Reading a Two-Helix Binder Against Plant Self-Incompatibility S1, One Edit at a Time

The target is plant self-incompatibility S1 from Arabidopsis; the sequence shown may be one domain of it. The binder is a 72-residue minibinder. Every structure and effect described here is a model's computed prediction, likely but not confirmed by experiment.

Target sequence: MNRFLFFISFIAIYSRVNEACEKNEIVIINDLGPGRILQYHCRYPKKDFGVQYLNFDAIKTIQLRDEGFNITKWHCLLKHGLNMRYHKDILVYSQNTRAPQCGQVRVWTARLGMIWFKASYDVPSGRSLYWDY

Starting design: QKFSLRQLRMMRNPAFDMMEELRARKAAAGGAGGADAAEDEEMLKFLKPFYDYLQREIKRYIKNSDKYFRSQ

The predicted pose of the binder on its target:
Amino acid sequence: MNRFLFFISFIAIYSRVNEACEKNEIVIINDLGPGRILQYHCRYPKKDFGVQYLNFDAIKTIQLRDEGFNITKWHCLLKHGLNMRYHKDILVYSQNTRAPQCGQVRVWTARLGMIWFKASYDVPSGRSLYWDY
Amino acid sequence: QKFSLRQLRMMRNPAFDMMEELRARKAAAGGAGGADAAEDEEMLKFLKPFYDYLQREIKRYIKNSDKYFRSQ
Repeated sequence: MNRFLFFISFIAIYSRVNEACEKNEIVIINDLGPGRILQYHCRYPKKDFGVQYLNFDAIKTIQLRDEGFNITKWHCLLKHGLNMRYHKDILVYSQNTRAPQCGQVRVWTARLGMIWFKASYDVPSGRSLYWDY
Repeated sequence: QKFSLRQLRMMRNPAFDMMEELRARKAAAGGAGGADAAEDEEMLKFLKPFYDYLQREIKRYIKNSDKYFRSQ
């Protein structure tokens, strides 16, 4: 049997069974323009993911679960431009209640003039932040 | 091939989970895995481009919704 078909069948079955509490997501998109690289450095109290880079038109998704009201506070430092002069340190996800949440989404899109935010995949962005420089 | 946003996320999530499990097994084995390590590596080589494809399609939905807002 083709290994590809086996893995697709497994993923489809797995997806049907495990929907009780979807992980929360932080989504980062580089929409800066051709040839422009986005640097990002994400961390929360238990883990630092180090400095990473995202090419133009690429997407990064971080999946997480709420671990506690004072623990699940994620910051991502975004940088771009010559010598990474444009920067913004953002509280990209926060657990705001004692009860853990499921399926929460935080979409952050880096654009040349500002950073755009939305709390759903398929709605217009409703908030923006200016870069510091 | 056009999948819905829900279908894309339902495939992407377990694909990511499997990739993480395989990476953890590889790290724990330290190179001593034999035939099982080779199978795991072949699966990772398949899953990486599949995951990347799903992420690109999800991004397309995200960016298209921003365009809809501007047209109103």

The starting design lays two helices on the target. In helix 1, L5 and R9 pack against target Y121, R9 and R12 form salt bridges with target E25, and N13 hydrogen-bonds to target Q63. Further along, P14 rests on Y14, D17 pairs with K23, and M11 and M18 meet I11 and F10 of the target's N-terminal helix. In helix 2, F46 packs on target F7, Q55 hydrogen-bonds to T61, and I58 and I62 pack on Y121. K59 and K63 both pair with target D57, and D66 pairs with R111 and K118. The surface thus mixes greasy patches with charges of both signs. Each mutant below is compared with the working design, which at first is this one.

Mutant 1. D66 lies in helix 2 of the binder. Describe the change in predicted affinity resulting from D66W. Result: Predicted affinity falls. D66 forms salt bridges with target R111 and K118 and hydrogen bonds with S125. W66 gives these up and packs on I29, D31, T109 and W116 instead. The likely reason is charge: tryptophan adds surface contact but cannot pair with two basic residues. The working design keeps D66.

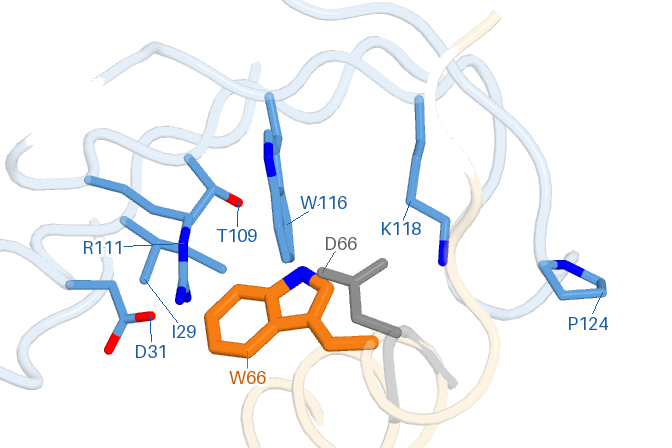
D66W in close-up, with the old side chain gray, the new one orange and target residues, including R111, K118 and W116, in blue. Throughout, dashed lines are the polar contacts of just the one model drawn; the discussion ignores those that don't recur across predictions.

Mutant 2. P14 is in helix 1. Indicate whether P14E raises, lowers, or preserves predicted binding to the target. Result: Lowers it. P14 packs on target Y14, while E14 finds no lasting partner. Nearby, binder R6 gains a salt bridge with target E22, and R12 trades its hydrogen bond to Y121 for contacts with T61. Probably a charged glutamate is a poor replacement for a nonpolar side chain against an aromatic ring. P14 stays.

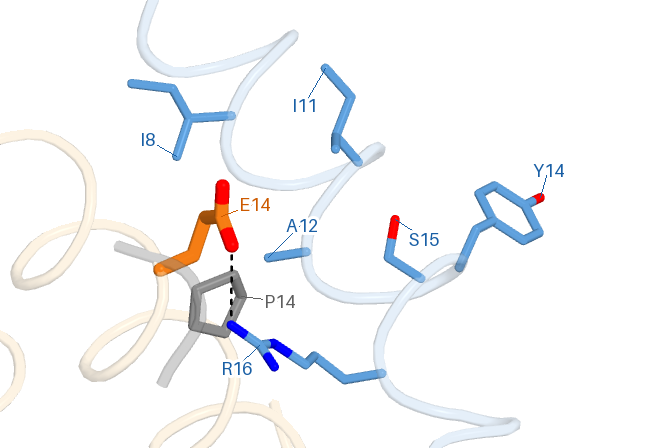
P14E in close-up, with target residues I8, I11, A12, Y14, S15 and R16.

Mutant 3. A15 is the next residue along helix 1. Imagine a version of this binder that differs from the working design only by A15M. How would its predicted affinity compare? Result: Lower than the working design's. A15 has no lasting target contact, and M15 does little more than graze target I11. The longer side chain presumably brings bulk without earning a firm contact in return. A15 remains.

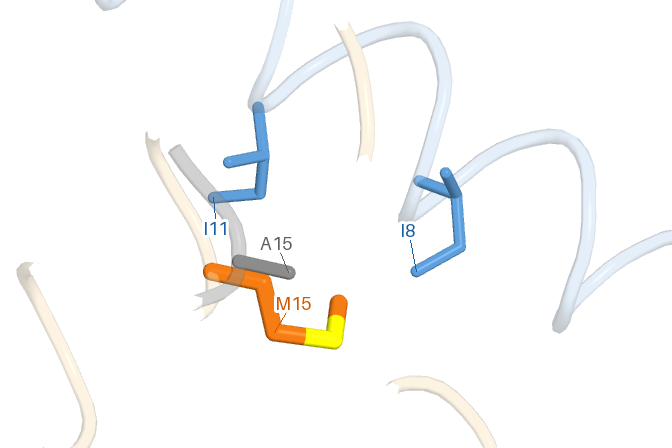
A15M in close-up, with target residues I8 and I11.

Mutant 4. M18 sits further along helix 1. I need a binder predicted to be at least as good as the working design. Does the M18F mutant clear that bar? Result: Yes, it roughly matches it. Both side chains pack on target F10, and binder L47 also gains contact with F7. Methionine and phenylalanine are both large and nonpolar, which plausibly explains the tie. With no gain, M18 is retained.

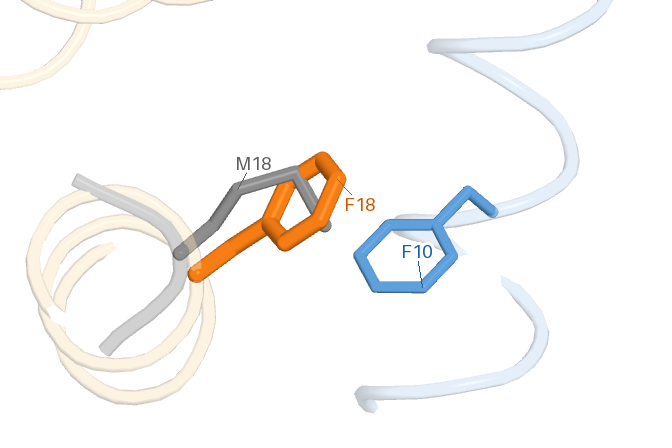
M18F in close-up, with target residue F10.

Mutant 5. R12 is in helix 1. Describe the change in predicted affinity resulting from R12H. Result: Predicted affinity falls sharply. R12 holds target E25 through a salt bridge and Y121 through a hydrogen bond. The model cannot place H12 with confidence, so its contacts are unknown. Histidine is shorter and often uncharged, which likely makes it a weaker partner for E25. R12 stays.

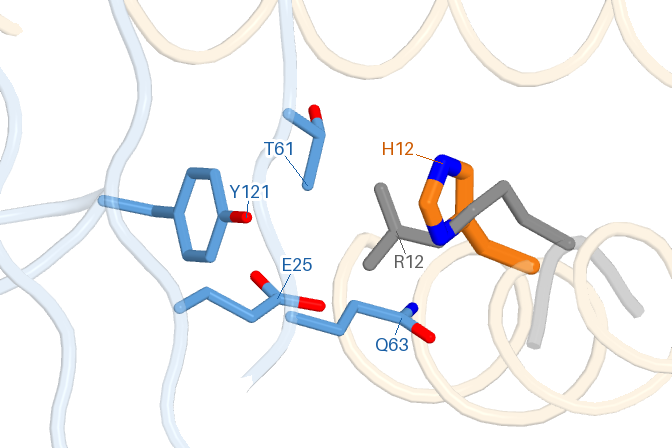
R12H in close-up, with target residues E25, T61, Q63 and Y121.

Mutant 6. I58 is in helix 2. Indicate whether I58T raises, lowers, or preserves predicted binding. Result: Lowers it, by a wide margin. I58 packs on target Y121; the placement of T58 is too uncertain to interpret. Threonine is smaller and more polar, so it probably offers the aromatic ring less nonpolar surface. The working design keeps I58.

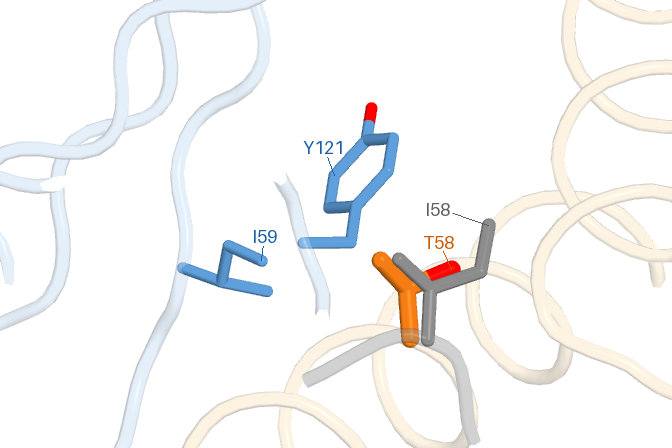
I58T in close-up, with target residues I59 and Y121.

Mutant 7. F69 is near the end of helix 2. Imagine a version of this binder that differs from the working design only by F69I. How would its predicted affinity compare? Result: Comparable, roughly unchanged. F69 has no lasting contact here, whereas I69 packs on target P124. Binder M18 and L47 also reach F7, while binder R70 comes close to target R111, like charge facing like. The new contacts bring no clear predicted benefit, and nothing in them shows why. F69 is kept.

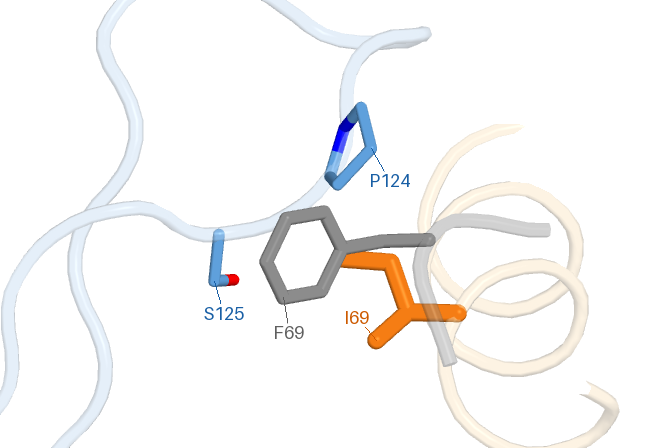
F69I in close-up, with target residues P124 and S125.

Mutant 8. K63 is in helix 2. I need a binder predicted to be at least as good as the working design. Does the K63R mutant clear that bar? Result: No, it falls short. Yet both side chains form salt bridges with target D31 and D57. Binder R70 moves near target R111, but it does so in the F69I mutant too, without a clear loss. The contacts therefore leave this drop unexplained. K63 stays.

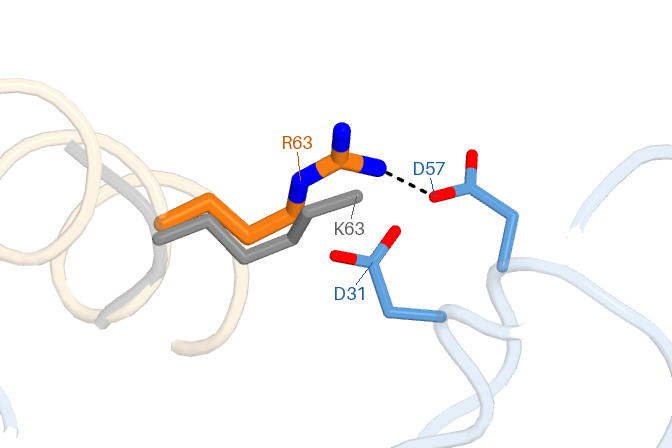
K63R in close-up, with target residues D31 and D57.

Mutant 9. Q55 is in helix 2. Describe the change in predicted affinity resulting from Q55E. Result: Predicted affinity falls steeply. Q55 hydrogen-bonds to target T61; E55 only skims I59 and T61. The edit swaps a neutral amide for a negative charge of similar size, so the charge is the likely culprit, though one lost hydrogen bond hardly accounts for so large a drop. Q55 remains.

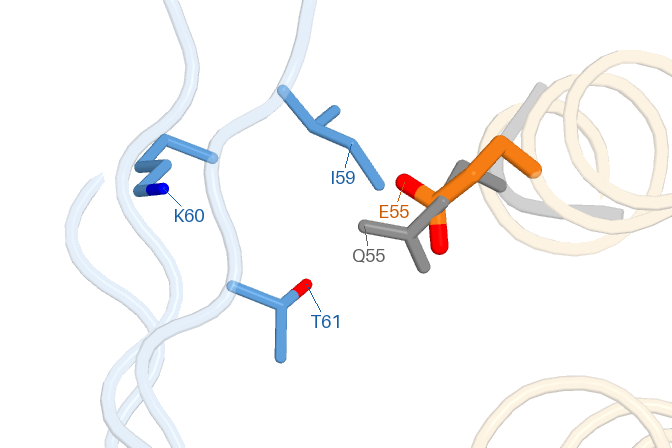
Q55E in close-up, with target residues I59, K60 and T61.

Mutant 10. R9 is in helix 1. Indicate whether R9S raises, lowers, or preserves predicted binding. Result: Lowers it, and by a lot. R9 pairs with target E25 and packs on Y121. No reliable position emerges for S9, but serine is short and uncharged, so it cannot supply the salt bridge. That missing charge is a likely part of the loss. R9 is retained.

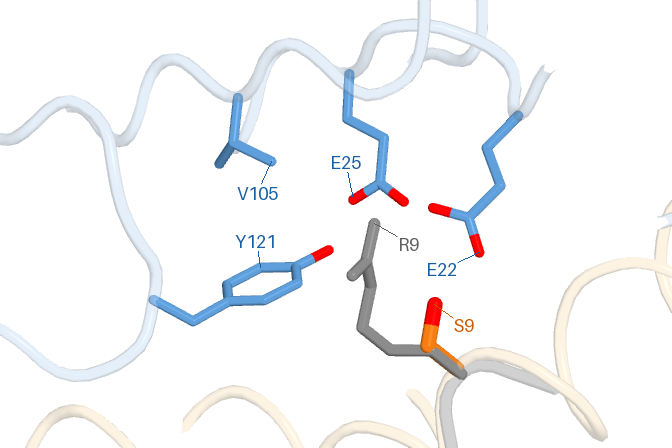
R9S in close-up, the mutant laid onto the earlier design's pose, with target residues E22, E25, V105 and Y121.

Mutant 11. K59 is in helix 2. Imagine a version of this binder that differs from the working design only by K59L. How would its predicted affinity compare? Result: Higher than the working design's. K59 pairs with target D57 and packs on D57 and I59. L59 loses the pairing but packs on I29, D57, A58 and I59. Binder F69 gains contacts with D122 and V123, while I62 and S65 lose hydrogen bonds, including those to K118. Leucine probably suits this mostly nonpolar patch better than a charged lysine. K59L is carried forward into the working design.

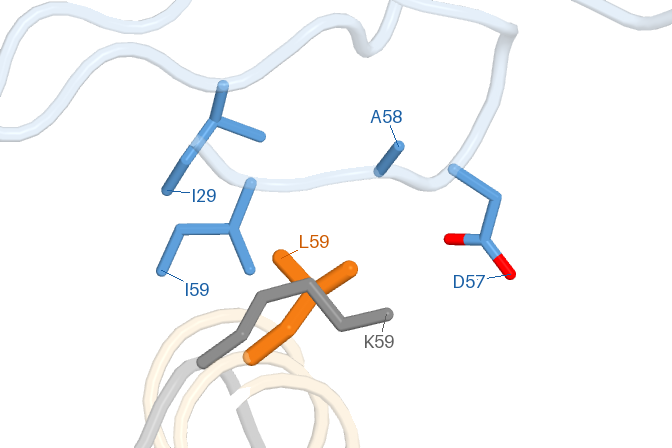
K59L in close-up, with target residues I29, D57, A58 and I59.

Mutant 12. Position 18 comes up again, now with L59 in place. I need a binder predicted to be at least as good as the working design. Does the M18F mutant clear that bar? Result: Yes, it matches it, more or less. M18 packs on target F6 and F10; F18 packs on F7. Nearby, binder M43 shifts from F6 to R3, and F46 reaches F4. One large nonpolar side chain seems to serve about as well as another among these phenylalanines. M18 stays.

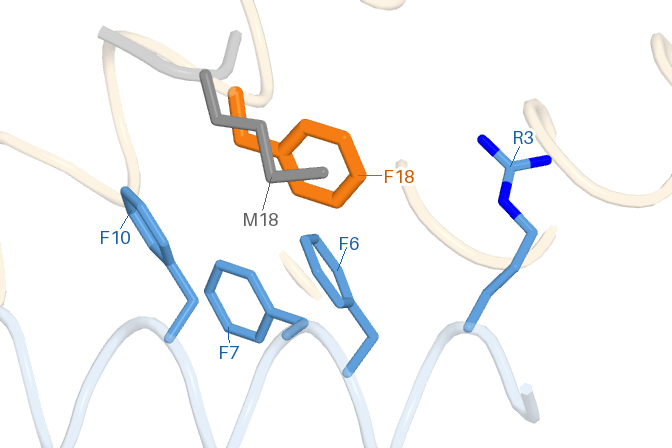
M18F in close-up on the design carrying L59, with target residues R3, F6, F7 and F10.

Mutant 13. F16 is in helix 1. Describe the change in predicted affinity resulting from F16K. Result: Predicted affinity holds steady. F16 only brushes target Q63, and K16 comes near K60, which carries the same charge. Little contact is at stake to begin with, which may be why the edit matters little. F16 is kept.

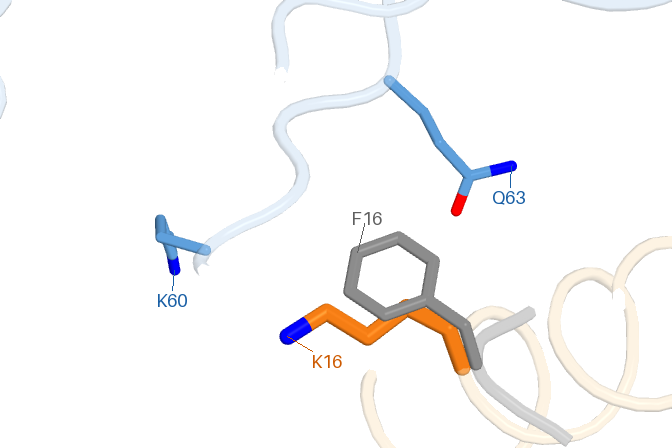
F16K in close-up, with target residues K60 and Q63.

Mutant 14. L5 is near the start of helix 1. Indicate whether L5V raises, lowers, or preserves predicted binding. Result: Raises it. Leucine and valine both pack on target Y121, but in the mutant binder Y61 packs there as well. Perhaps the smaller valine leaves more room around the ring, though the contacts alone cannot prove it. L5V joins K59L in the working design.

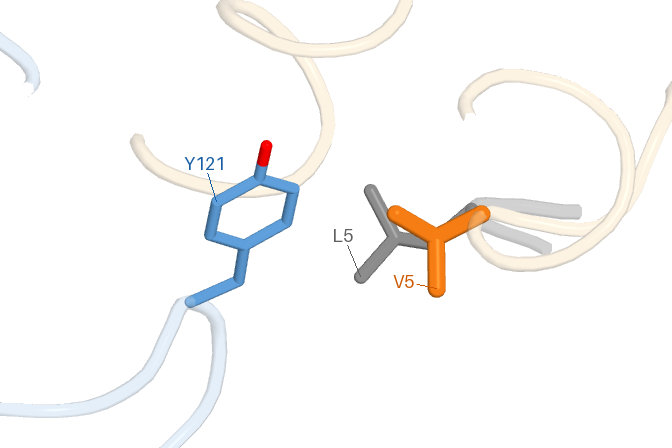
L5V in close-up, with target residue Y121.

Mutant 15. Position 58 returns, now beside V5 and L59. Imagine a version of this binder that differs from the working design only by I58M. How would its predicted affinity compare? Result: Far lower than the working design's. M58 still packs on target Y121, as I58 does. However, binder Y61 loses its contacts with Y121 and D122, and E42 loses its salt bridge with R3. I62 and S65 gain contacts with K118, evidently without making up the difference. Together with I58T, this suggests that nonpolar character alone is not enough here and that side-chain shape matters too. I58 stays.

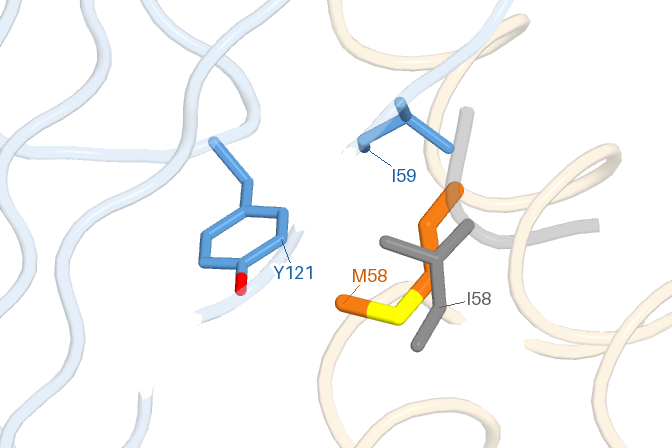
I58M in close-up, with target residues I59 and Y121.

Mutant 16. Position 15 is also revisited in this newer design. I need a binder predicted to be at least as good as the working design. Does the A15M mutant clear that bar? Result: No, it falls short. A15 grazes target F10, and M15 grazes I11. Elsewhere, M18 loses F10, M43 loses F6 and E42 loses R3, while M11, F16 and F50 gain contacts. As before, the added bulk probably costs more than its slight contact returns. A15 remains.

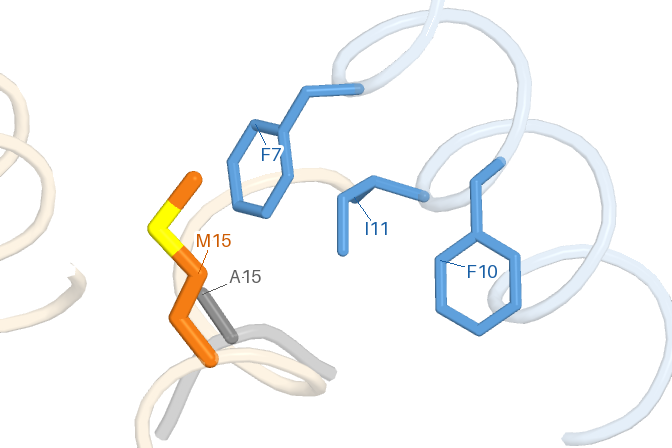
A15M in close-up on the design carrying V5 and L59, with target residues F7, F10 and I11.

The overall best is the design carrying L5V/K59L, predicted to bind far better than the starting design.

Final design: QKFSVRQLRMMRNPAFDMMEELRARKAAAGGAGGADAAEDEEMLKFLKPFYDYLQREILRYIKNSDKYFRSQ

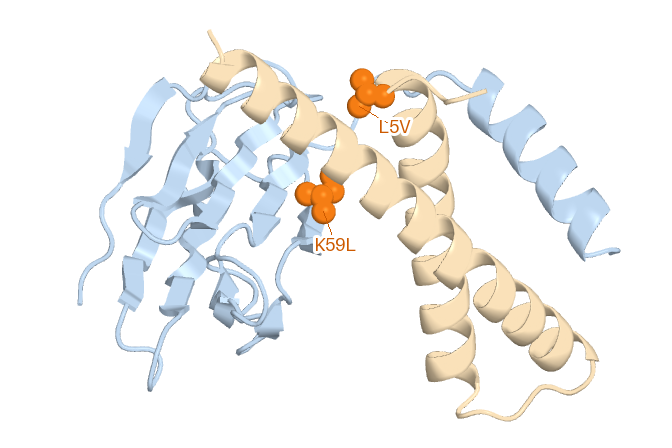
The whole final complex, with the target pale blue, the binder pale orange and the side chains that differ from the start shown as orange spheres.

What this target wants from a binder

The predictions favor a binder that matches each patch of the target in kind. Around target Y121, they favor valine at position 5 and isoleucine at 58; threonine and methionine at 58 both fare far worse. Over I29, A58 and I59, they favor a nonpolar leucine at 59, even at the cost of a salt bridge.

Charge matters where the target offers a partner. Arginines at 9 and 12 suit acidic E25, and an aspartate at 66 suits basic R111 and K118. Lysine at 63 is favored over arginine, for reasons the contacts do not reveal. At 55, a neutral glutamine is favored over glutamate.

Along the target's N-terminal helix, proline at 14 and small alanine at 15 are favored, while 18 accepts either methionine or phenylalanine. Positions 16 and 69 look tolerant in the single edits tried, though 69 was tested only before L59 arrived, and F69 gains contacts afterwards.

The predictions advise against removing charges that have partners, placing a charge where nonpolar packing does the work, and adding bulk that finds no firm contact. They also caution that a preserved contact does not guarantee preserved affinity: K63R and I58M each keep theirs and still fall short.